# Substitutions in an antibody Fv against the phage tail tube protein GTA-gp10

Target, GTA-gp10 from Kordiimonas sediminis: MAIPLLGEKTLPWSDGALTLRLSIGTMMELEDHMNMGLMTALQTRFADMTIRDLVMLLLAMTGRDFRDPQLIRNVAAELPRNDIAQTMLAVAECLQANLAPQLTPLTQGDDSAAQP

Starting Fv, numbered sequentially along each chain: VH: QVQLTESGPGLVAPSQSLSITCTVSGFSLTSYAVHWVRQPPGKGLEWLVVINRSGNAAYNSALKSRLSISKDNSKSQVFLKMNSLQTDDTAMYYCARLIPDSYWGQGTTLTVSS VL: DIELTQSPATLSVTPGDSVSLSCRASQSVFMFLHWYQQKSHESPRLLIKYAAFLESGIPSRFSGSGSGTDFTLSINSVETEDFGMYFCQQQSSLPLTFGGGTKLEIK

Co-folded model of the target and the binder:
Amino acid sequence: MAIPLLGEKTLPWSDGALTLRLSIGTMMELEDHMNMGLMTALQTRFADMTIRDLVMLLLAMTGRDFRDPQLIRNVAAELPRNDIAQTMLAVAECLQANLAPQLTPLTQGDDSAAQP
Amino acid sequence: QVQLTESGPGLVAPSQSLSITCTVSGFSLTSYAVHWVRQPPGKGLEWLVVINRSGNAAYNSALKSRLSISKDNSKSQVFLKMNSLQTDDTAMYYCARLIPDSYWGQGTTLTVSS
Amino acid sequence: DIELTQSPATLSVTPGDSVSLSCRASQSVFMFLHWYQQKSHESPRLLIKYAAFLESGIPSRFSGSGSGTDFTLSINSVETEDFGMYFCQQQSSLPLTFGGGTKLEIK
Repeated sequence: MAIPLLGEKTLPWSDGALTLRLSIGTMMELEDHMNMGLMTALQTRFADMTIRDLVMLLLAMTGRDFRDPQLIRNVAAELPRNDIAQTMLAVAECLQANLAPQLTPLTQGDDSAAQP
Repeated sequence: QVQLTESGPGLVAPSQSLSITCTVSGFSLTSYAVHWVRQPPGKGLEWLVVINRSGNAAYNSALKSRLSISKDNSKSQVFLKMNSLQTDDTAMYYCARLIPDSYWGQGTTLTVSS
Repeated sequence: DIELTQSPATLSVTPGDSVSLSCRASQSVFMFLHWYQQKSHESPRLLIKYAAFLESGIPSRFSGSGSGTDFTLSINSVETEDFGMYFCQQQSSLPLTFGGGTKLEIK
């Protein structure tokens, strides 16, 4: 198995695996959809995350259209046949790697720490 | 195997400066952030500073005027400096890699005493 | 800064008892809450990551629950090696913060 890129997570899924990523473009699409910033969503909407939110994030992180009703139905149907707890963990790890920039191995952190 | 090891002076007089080194192995400093955390004897843990993979740092605001952090990626070393030491800076000092997994060094004790 | 408040400060128990330790965050940290055990003169040891996920090598008598602001570490049937300090830590935002700890001690 190839070594995953930093910030990517591999999730066992059905007969194979999914690679979870969270690009800037995907973040913008999620923010537009939710009408709120992702950091705000972590503190509000995702504090009591629904199964629909989990499905939305999983679709977005796999590069699929999370607004497509057929894709939503397909993932929702597959979710009970997979380890939901493992899925939540992989999603949480992917969110942290991409939304905590000062702590992530993939992006440059907070510039406010620079000192002369 | 991921490993972090701190080395420092042990005993320092008040008003002096602390310099401690974290040597890492099993991962690259170009891929992971490293944190410093201290723990006074019998007390809780206090986060001090992080240096990310790009070399940018964020500091605990209460200590920012006295702290600086740097690293040498090719030597796998992270350097912490703290100025104007006082007796209440006496603590165990740890370096750690915390995201996404947690790896801690064994710590190095600093005693600030006359 | 996100403040983490642990309660109780001390738990005195007999081996075999089951206990729950509380950690409350001043604002939501989603699932980015971790639990550490620390014995005297040792480095912190990760027990539970992301609120509920048991770290490899940690006995199954440990479990975690919660999301957002209210988190619980549970130990079913405490063993003698479990006595020590327990800290929660958030990794949602900088500065990283730790709870003040709960001391688990033998009665």

All structures and outcomes here came from computational prediction, and none was checked by experiment.

## Trial 1: light L94Y

Light Leu94, in CDR-L3, rested against the target's Gln102 and Leu103. With tyrosine there, the design was predicted to bind more weakly, and the starting Fv remained the parent. The variant could not be placed reliably on the target, so it was only a guess that the larger, more polar ring fitted poorly beside Leu103.

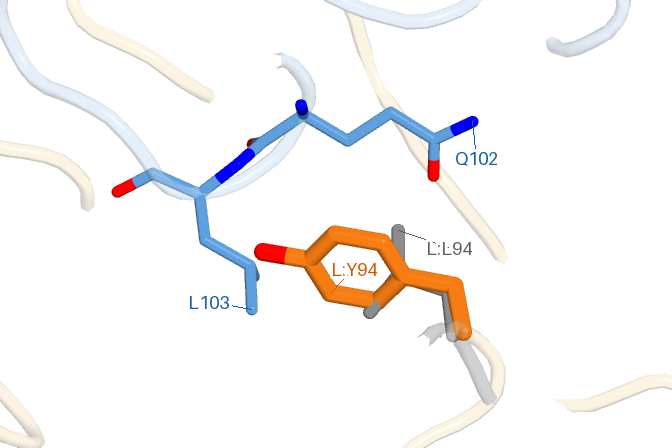
Light L94Y laid onto the parent's pose near target Gln102 and Leu103, with the old side chain gray, the new one orange and target residues blue. Here and below, any dashes link polar atoms that lie close in one sampled model; the text counts only contacts that most of the models share.

## Trial 2: light F32I

Light Phe32, in CDR-L1, lay against the target's helical residues Leu42, Ala92 and Gln96. Isoleucine made a far poorer predicted binder and was discarded. No dependable binding geometry emerged. Since both residues are hydrophobic, the ring's reach and flat shape probably mattered.

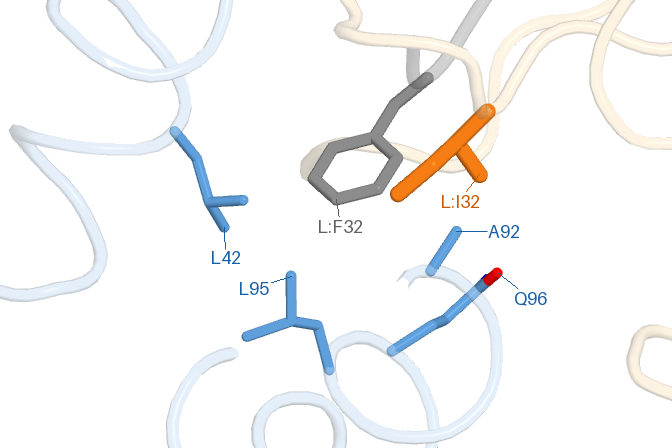
Light F32I with target Leu42, Ala92, Leu95 and Gln96.

## Trial 3: heavy P100G

Heavy Pro100, in CDR-H3, only grazed the target's Lys9. Computed binding went up with glycine, and this design became the parent. The backbone of Gly100 hydrogen-bonded to target Gln96, while the Fv moved somewhat and light Leu94 lost contact with target Leu103. Proline restricts the backbone and lacks an amide hydrogen, so removing it plausibly let the loop make the new bond.

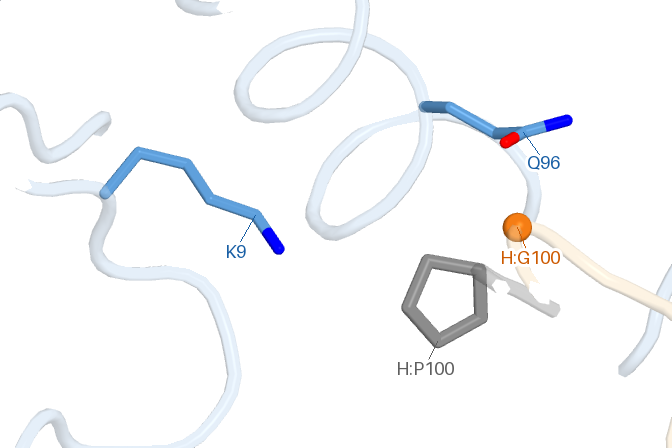
Heavy P100G with target Lys9 and Gln96.

## Trial 4: light S92M and S93R

In CDR-L3, light Ser92 made a backbone hydrogen bond to the target's Gln102, which light Ser93 merely brushed. The double substitution was predicted to bind much more tightly and was carried forward.

In an adjusted pose, Met92 lay against target Met39, Leu42 and Gln43, and Arg93 hydrogen-bonded to that glutamine. Light Ser28 added a backbone hydrogen bond to target Gln43, and light Leu94 met target Pro101. The long side chains seemed to reach a helix the serines could not, offering nonpolar surface and a polar partner, though their shares of the gain were not separated.

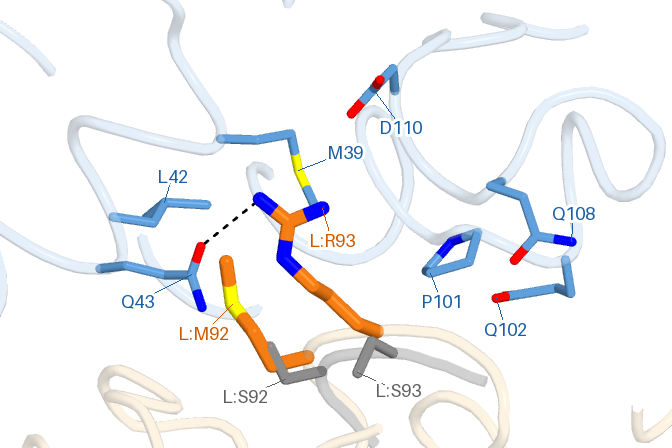
Light S92M and S93R with target residues including Met39, Leu42, Gln43 and Gln102.

## Trial 5: heavy Y59G and light Q91D

Heavy Tyr59, in CDR-H2, had no lasting contact with the target, while light Gln91, in CDR-L3, hydrogen-bonded to target Gln96. The variant outperformed the parent in silico and replaced it.

Asp91 kept the bond, as suits a carboxylate facing an amide, and Gly59 made no persistent contact. The Fv repositioned, separating heavy Arg53 from target Leu6 and light Leu94 from target Pro101. These contacts did not explain the gain, and neither substitution could be credited alone.

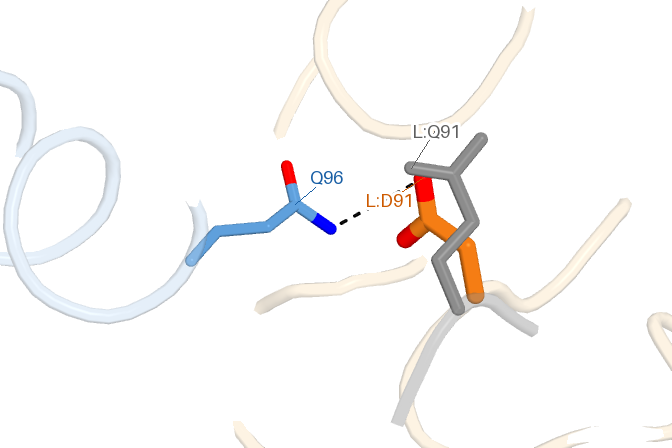
Light Q91D with target Gln96.

## Trial 6: heavy A57V

Heavy Ala57, in CDR-H2, skimmed the target's loop residues Thr104 and Pro105. Computed binding was essentially unchanged with valine, so the parent was kept. Val57 only brushed target Thr104, Asp110 and Ser112, and heavy Tyr32 picked up target Leu6. The position seemed too peripheral for a little extra bulk to matter.

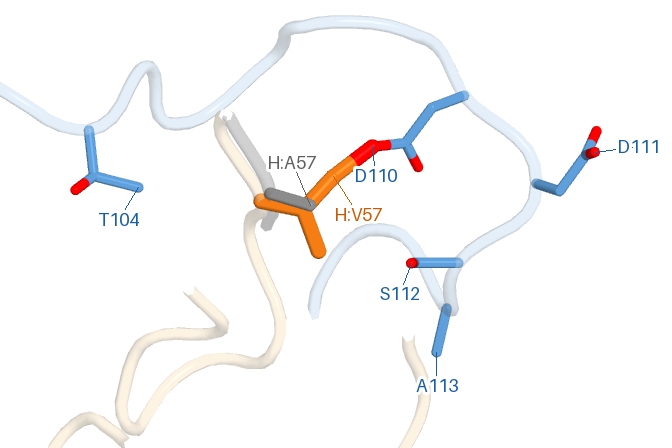
Heavy A57V with target residues including Thr104, Asp110 and Ser112.

## Trial 7: heavy R53Q and light D91A

Heavy Arg53, in CDR-H2, made glancing contact with the target's Leu6, and light Asp91 hydrogen-bonded to target Gln96. This pair was predicted to bind worse and was dropped.

The Fv settled differently, with Gln53 against target Leu6 and Ala91 bonding to target Gln96 through its backbone. Alanine has no polar side chain to offer that amide, a possible cause of the decline, although the substitutions were not tested apart.

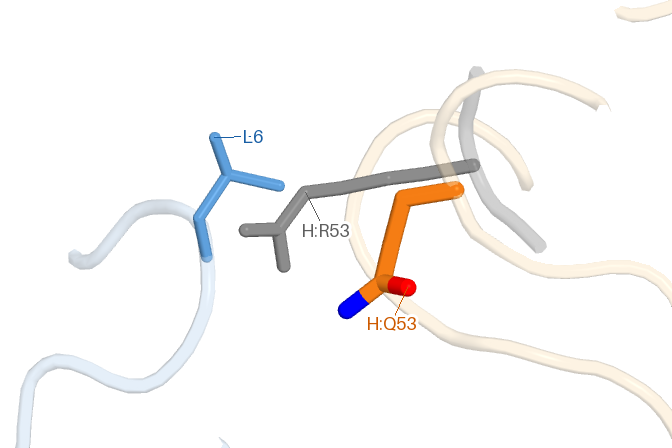
Heavy R53Q near target Leu6, with the parent laid onto the variant's pose.

## Trial 8: heavy A57T and light M92S

Heavy Ala57 sat at the fringe of target Thr104 and Pro105, whereas light Met92 pressed against target Met39, Leu42 and Gln43. Computed binding fell sharply, and the parent stayed.

Thr57 grazed target Pro105, and Ser92 no longer held the target. As the Fv moved, light Gln27 and Ser28 lost hydrogen bonds to target Gln43, and light Arg93 left target Met39. Gains elsewhere, including light Phe32 against target Leu42, did not compensate. Since heavy position 57 had tolerated the similarly sized valine, losing methionine was the likelier cause.

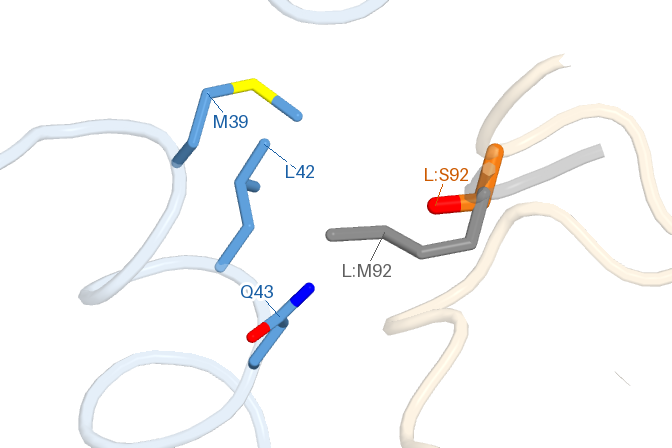
Light M92S with target Met39, Leu42 and Gln43.

## Trial 9: heavy N56Y and light F53V

Heavy Asn56, in CDR-H2, touched the target's Leu106, and light Phe53, in CDR-L2, covered target Ala85 and Leu89. The variant underperformed badly in silico and was set aside.

Tyr56 still met target Leu106, but Val53 reached only target Leu89. The pose altered, and light Met92 lost target Met39, despite some new contacts elsewhere. Valine may have been too short to cover this nonpolar helical surface, though the tyrosine could also have contributed.

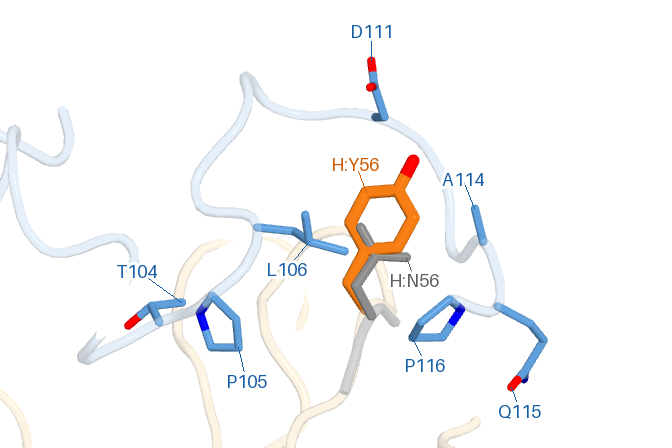
Heavy N56Y with target residues including Thr104, Pro105 and Leu106.

## Trial 10: heavy N52V and light F30H

Heavy Asn52, in CDR-H2, lay against the target's Thr104. Light Phe30, in CDR-L1, nestled among target Leu42, Phe46, Met49, Ala92 and Leu95. With both replaced, the design was a much poorer predicted binder and was not kept.

The modelled complex was too uncertain to read contacts from. Histidine's smaller, polar ring would be an awkward match for that hydrophobic pocket, but a cost from Val52 could not be excluded.

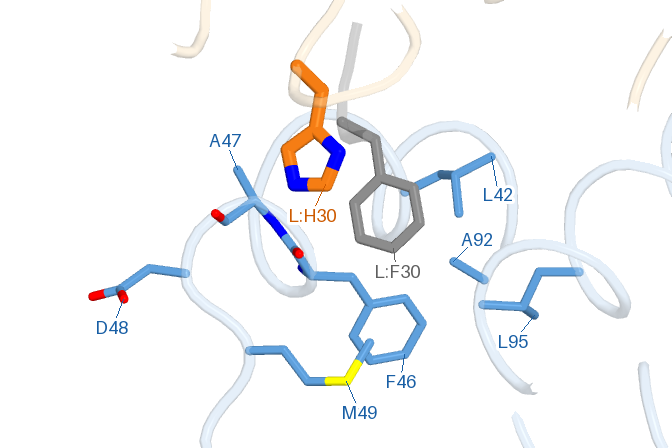
Light F30H with target residues including Leu42, Phe46, Met49, Ala92 and Leu95.

## Trial 11: light S28L and F30I

Light Ser28, in CDR-L1, touched the target's Gln43 and made hydrogen bonds with it involving both backbones, while light Phe30 filled the hydrophobic pocket. The variant was predicted to bind far more weakly, leaving the parent in place.

The Fv adopted a different pose. Leu28 touched target Gln43 without hydrogen bonding, and Ile30 met target Met39, Leu42 and Leu99, away from Phe46 and Met49. Lost polar anchoring, poorer pocket filling or both could have been responsible.

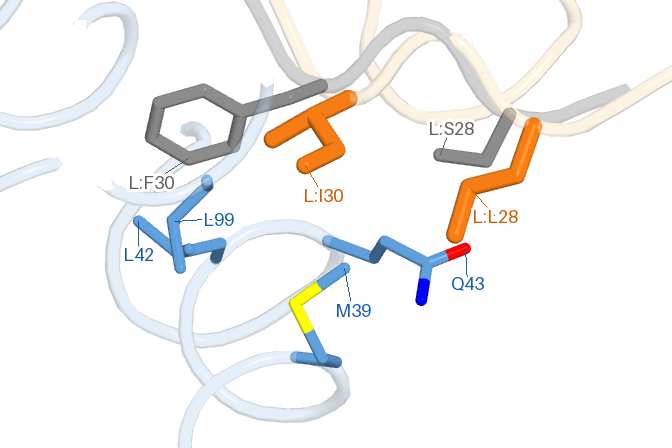
Light S28L and F30I near target Met39, Leu42, Gln43 and Leu99, with the parent laid onto the variant's pose.

## Trial 12: light F30A and F32Y

Light Phe30 occupied the pocket around target Leu42 and Phe46, and light Phe32 lay against target Ala92 and Gln96. Computed binding went down steeply, and both substitutions were rejected.

No trustworthy placement was found. Alanine would leave the pocket largely empty, and tyrosine's hydroxyl might crowd the adjacent helix. Every replacement of Phe30 had accompanied a large predicted loss, though always alongside another substitution.

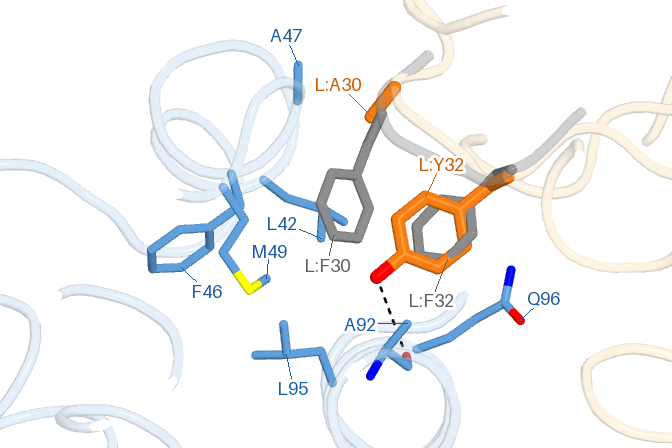
Light F30A and F32Y with target residues including Leu42, Phe46, Ala92 and Gln96.

## Trial 13: heavy V50Q

Heavy Val50, in CDR-H2, made only marginal contact with the target's Thr104. The glutamine variant was predicted to bind worse and was not adopted. Gln50 found no consistent partner on the target. So faint a lost contact explained little, and valine may instead have supported the Fv's own packing in a way a polar residue could not.

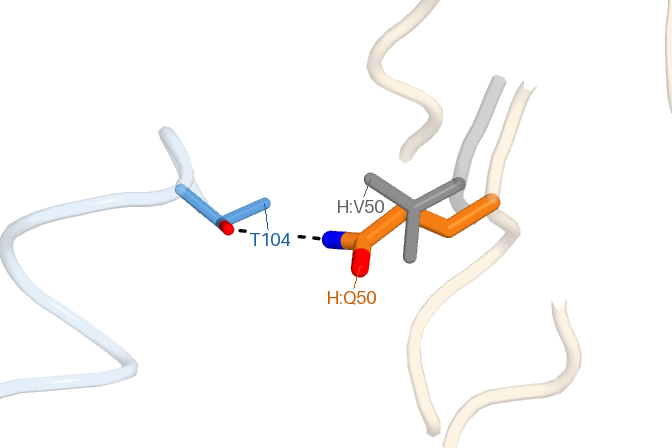
Heavy V50Q with target Thr104.

## Trial 14: heavy V50N and G100L

Heavy Val50 grazed target Thr104, and heavy Gly100 hydrogen-bonded through its backbone to target Gln96. This combination underperformed in silico, so the parent was retained.

Asn50 did not engage the target. Leu100 kept the backbone bond and added contact with target Glu93, Gln96 and Ala97. Light Asp91 gained a backbone bond to target Gln96, while light Arg93 lost target Met39. A polar residue at heavy position 50 had already lowered computed binding alone, so Asn50 might account for the result, leaving leucine's effect unresolved.

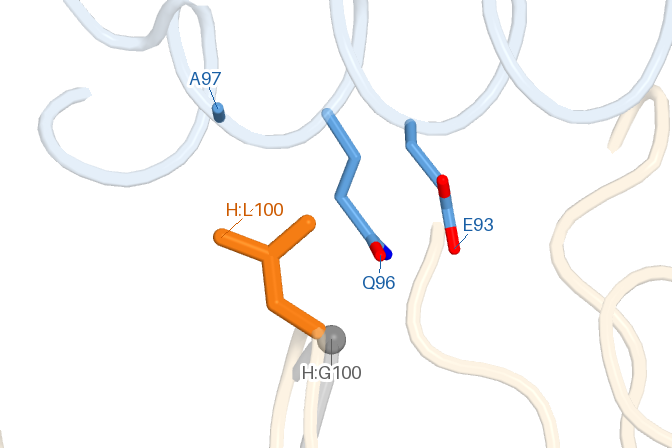
Heavy G100L with target Glu93, Gln96 and Ala97.

## Trial 15: heavy R53S

Heavy Arg53 lightly brushed the target's Leu6. With serine, the design was predicted to bind about equally well, and the parent was kept. The Fv moved somewhat, and Ser53 had no regular target contact. Arginine thus appeared dispensable, which pointed toward light D91A as the source of the loss in trial 7.

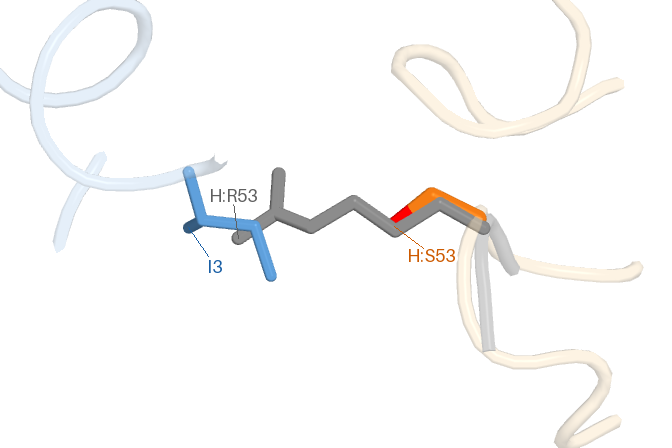
Heavy R53S near target Ile3, with the parent laid onto the variant's pose.

## Trial 16: light M31I

Light Met31, in CDR-L1, rested on the target's Ala92. Isoleucine gave a poorer predicted binder and was not carried forward.

Ile31 still touched target Ala92, but the Fv was displaced. Heavy Gly100 lost its bond to target Gln96 and light Phe30 lost target Leu95, although light Phe32 gained target Leu42, among other additions. Branching near the backbone may have fitted the helix less well than flexible methionine did.

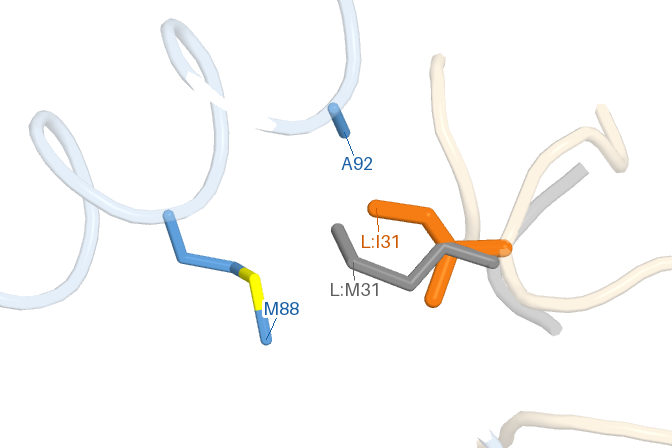
Light M31I with target Met88 and Ala92.

## Trial 17: heavy N56V and light R93Y

Heavy Asn56 touched target Leu106, while light Arg93 lay against target Met39 and hydrogen-bonded to target Gln43. The pair was predicted to bind much worse and was discarded.

Val56 lost hold of the target. Tyr93 reproduced arginine's contacts, yet the Fv reoriented, and light Gln27 and Ser28 lost hydrogen bonds to target Gln43. The rigid ring may have disturbed that network, but both replacements of Asn56 had accompanied large losses, so the cause stayed uncertain.

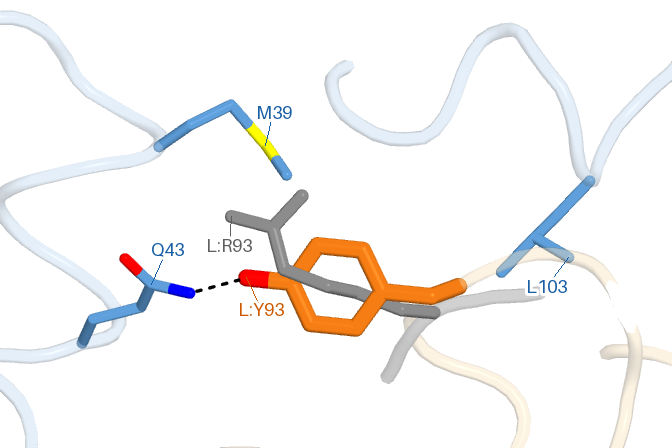
Light R93Y with target Met39, Gln43 and Leu103.

## The resulting design

The best design came from trial 5 and carried heavy Y59G and P100G with light Q91D, S92M and S93R. It was predicted to bind far more tightly than the starting Fv, with a confidently modelled interface.

Final sequence: VH: QVQLTESGPGLVAPSQSLSITCTVSGFSLTSYAVHWVRQPPGKGLEWLVVINRSGNAAGNSALKSRLSISKDNSKSQVFLKMNSLQTDDTAMYYCARLIGDSYWGQGTTLTVSS VL: DIELTQSPATLSVTPGDSVSLSCRASQSVFMFLHWYQQKSHESPRLLIKYAAFLESGIPSRFSGSGSGTDFTLSINSVETEDFGMYFCQQDMRLPLTFGGGTKLEIK

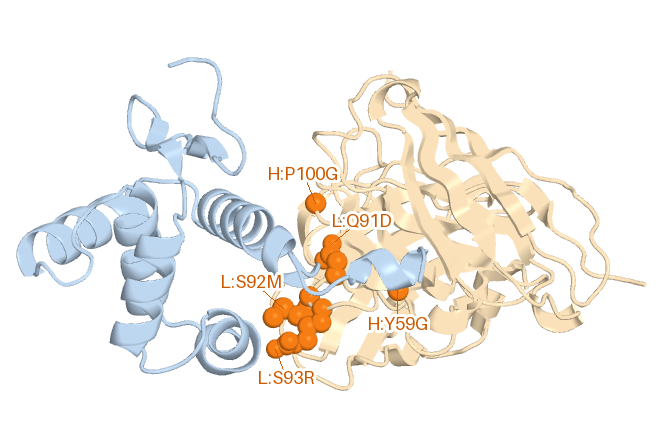
The whole final complex, with the target pale blue, the binder pale orange and side chains that differ from the start as orange spheres.

## What this target wants from a binder

The predictions favored a light chain that covered the target's hydrophobic helices. That meant phenylalanine at light 30 in the pocket of target Leu42, Phe46, Met49, Ala92 and Leu95, at light 32 against target Ala92 and Gln96, and at light 53 over target Ala85 and Leu89. Flexible methionines suited light 31, on target Ala92, and light 92, by target Met39 and Leu42. Leucine suited light 94, beside target Leu103. The evidence was most direct at light 31, 32 and 94, which were changed singly.

The favored polar contacts centered on the target's Gln43 and Gln96. Light Gln27, Ser28 and Arg93 hydrogen-bonded to the former. Light Tyr50, light Asp91 and the backbone of heavy Gly100 bonded to the latter, with heavy Ile99 alongside.

Heavy Asn52, Asn56 and Ala58 lined the target's loop from Thr104 to Leu106, while heavy 53 and 57 each tolerated a substitution. The predictions argued against replacing the light-chain phenylalanines, shortening light Met92, or placing isoleucine at light 31, tyrosine at light 94, proline at heavy 100 or a polar amide at heavy 50. Keeping a residue's own contacts was no guarantee of equal computed binding when its neighbors lost theirs.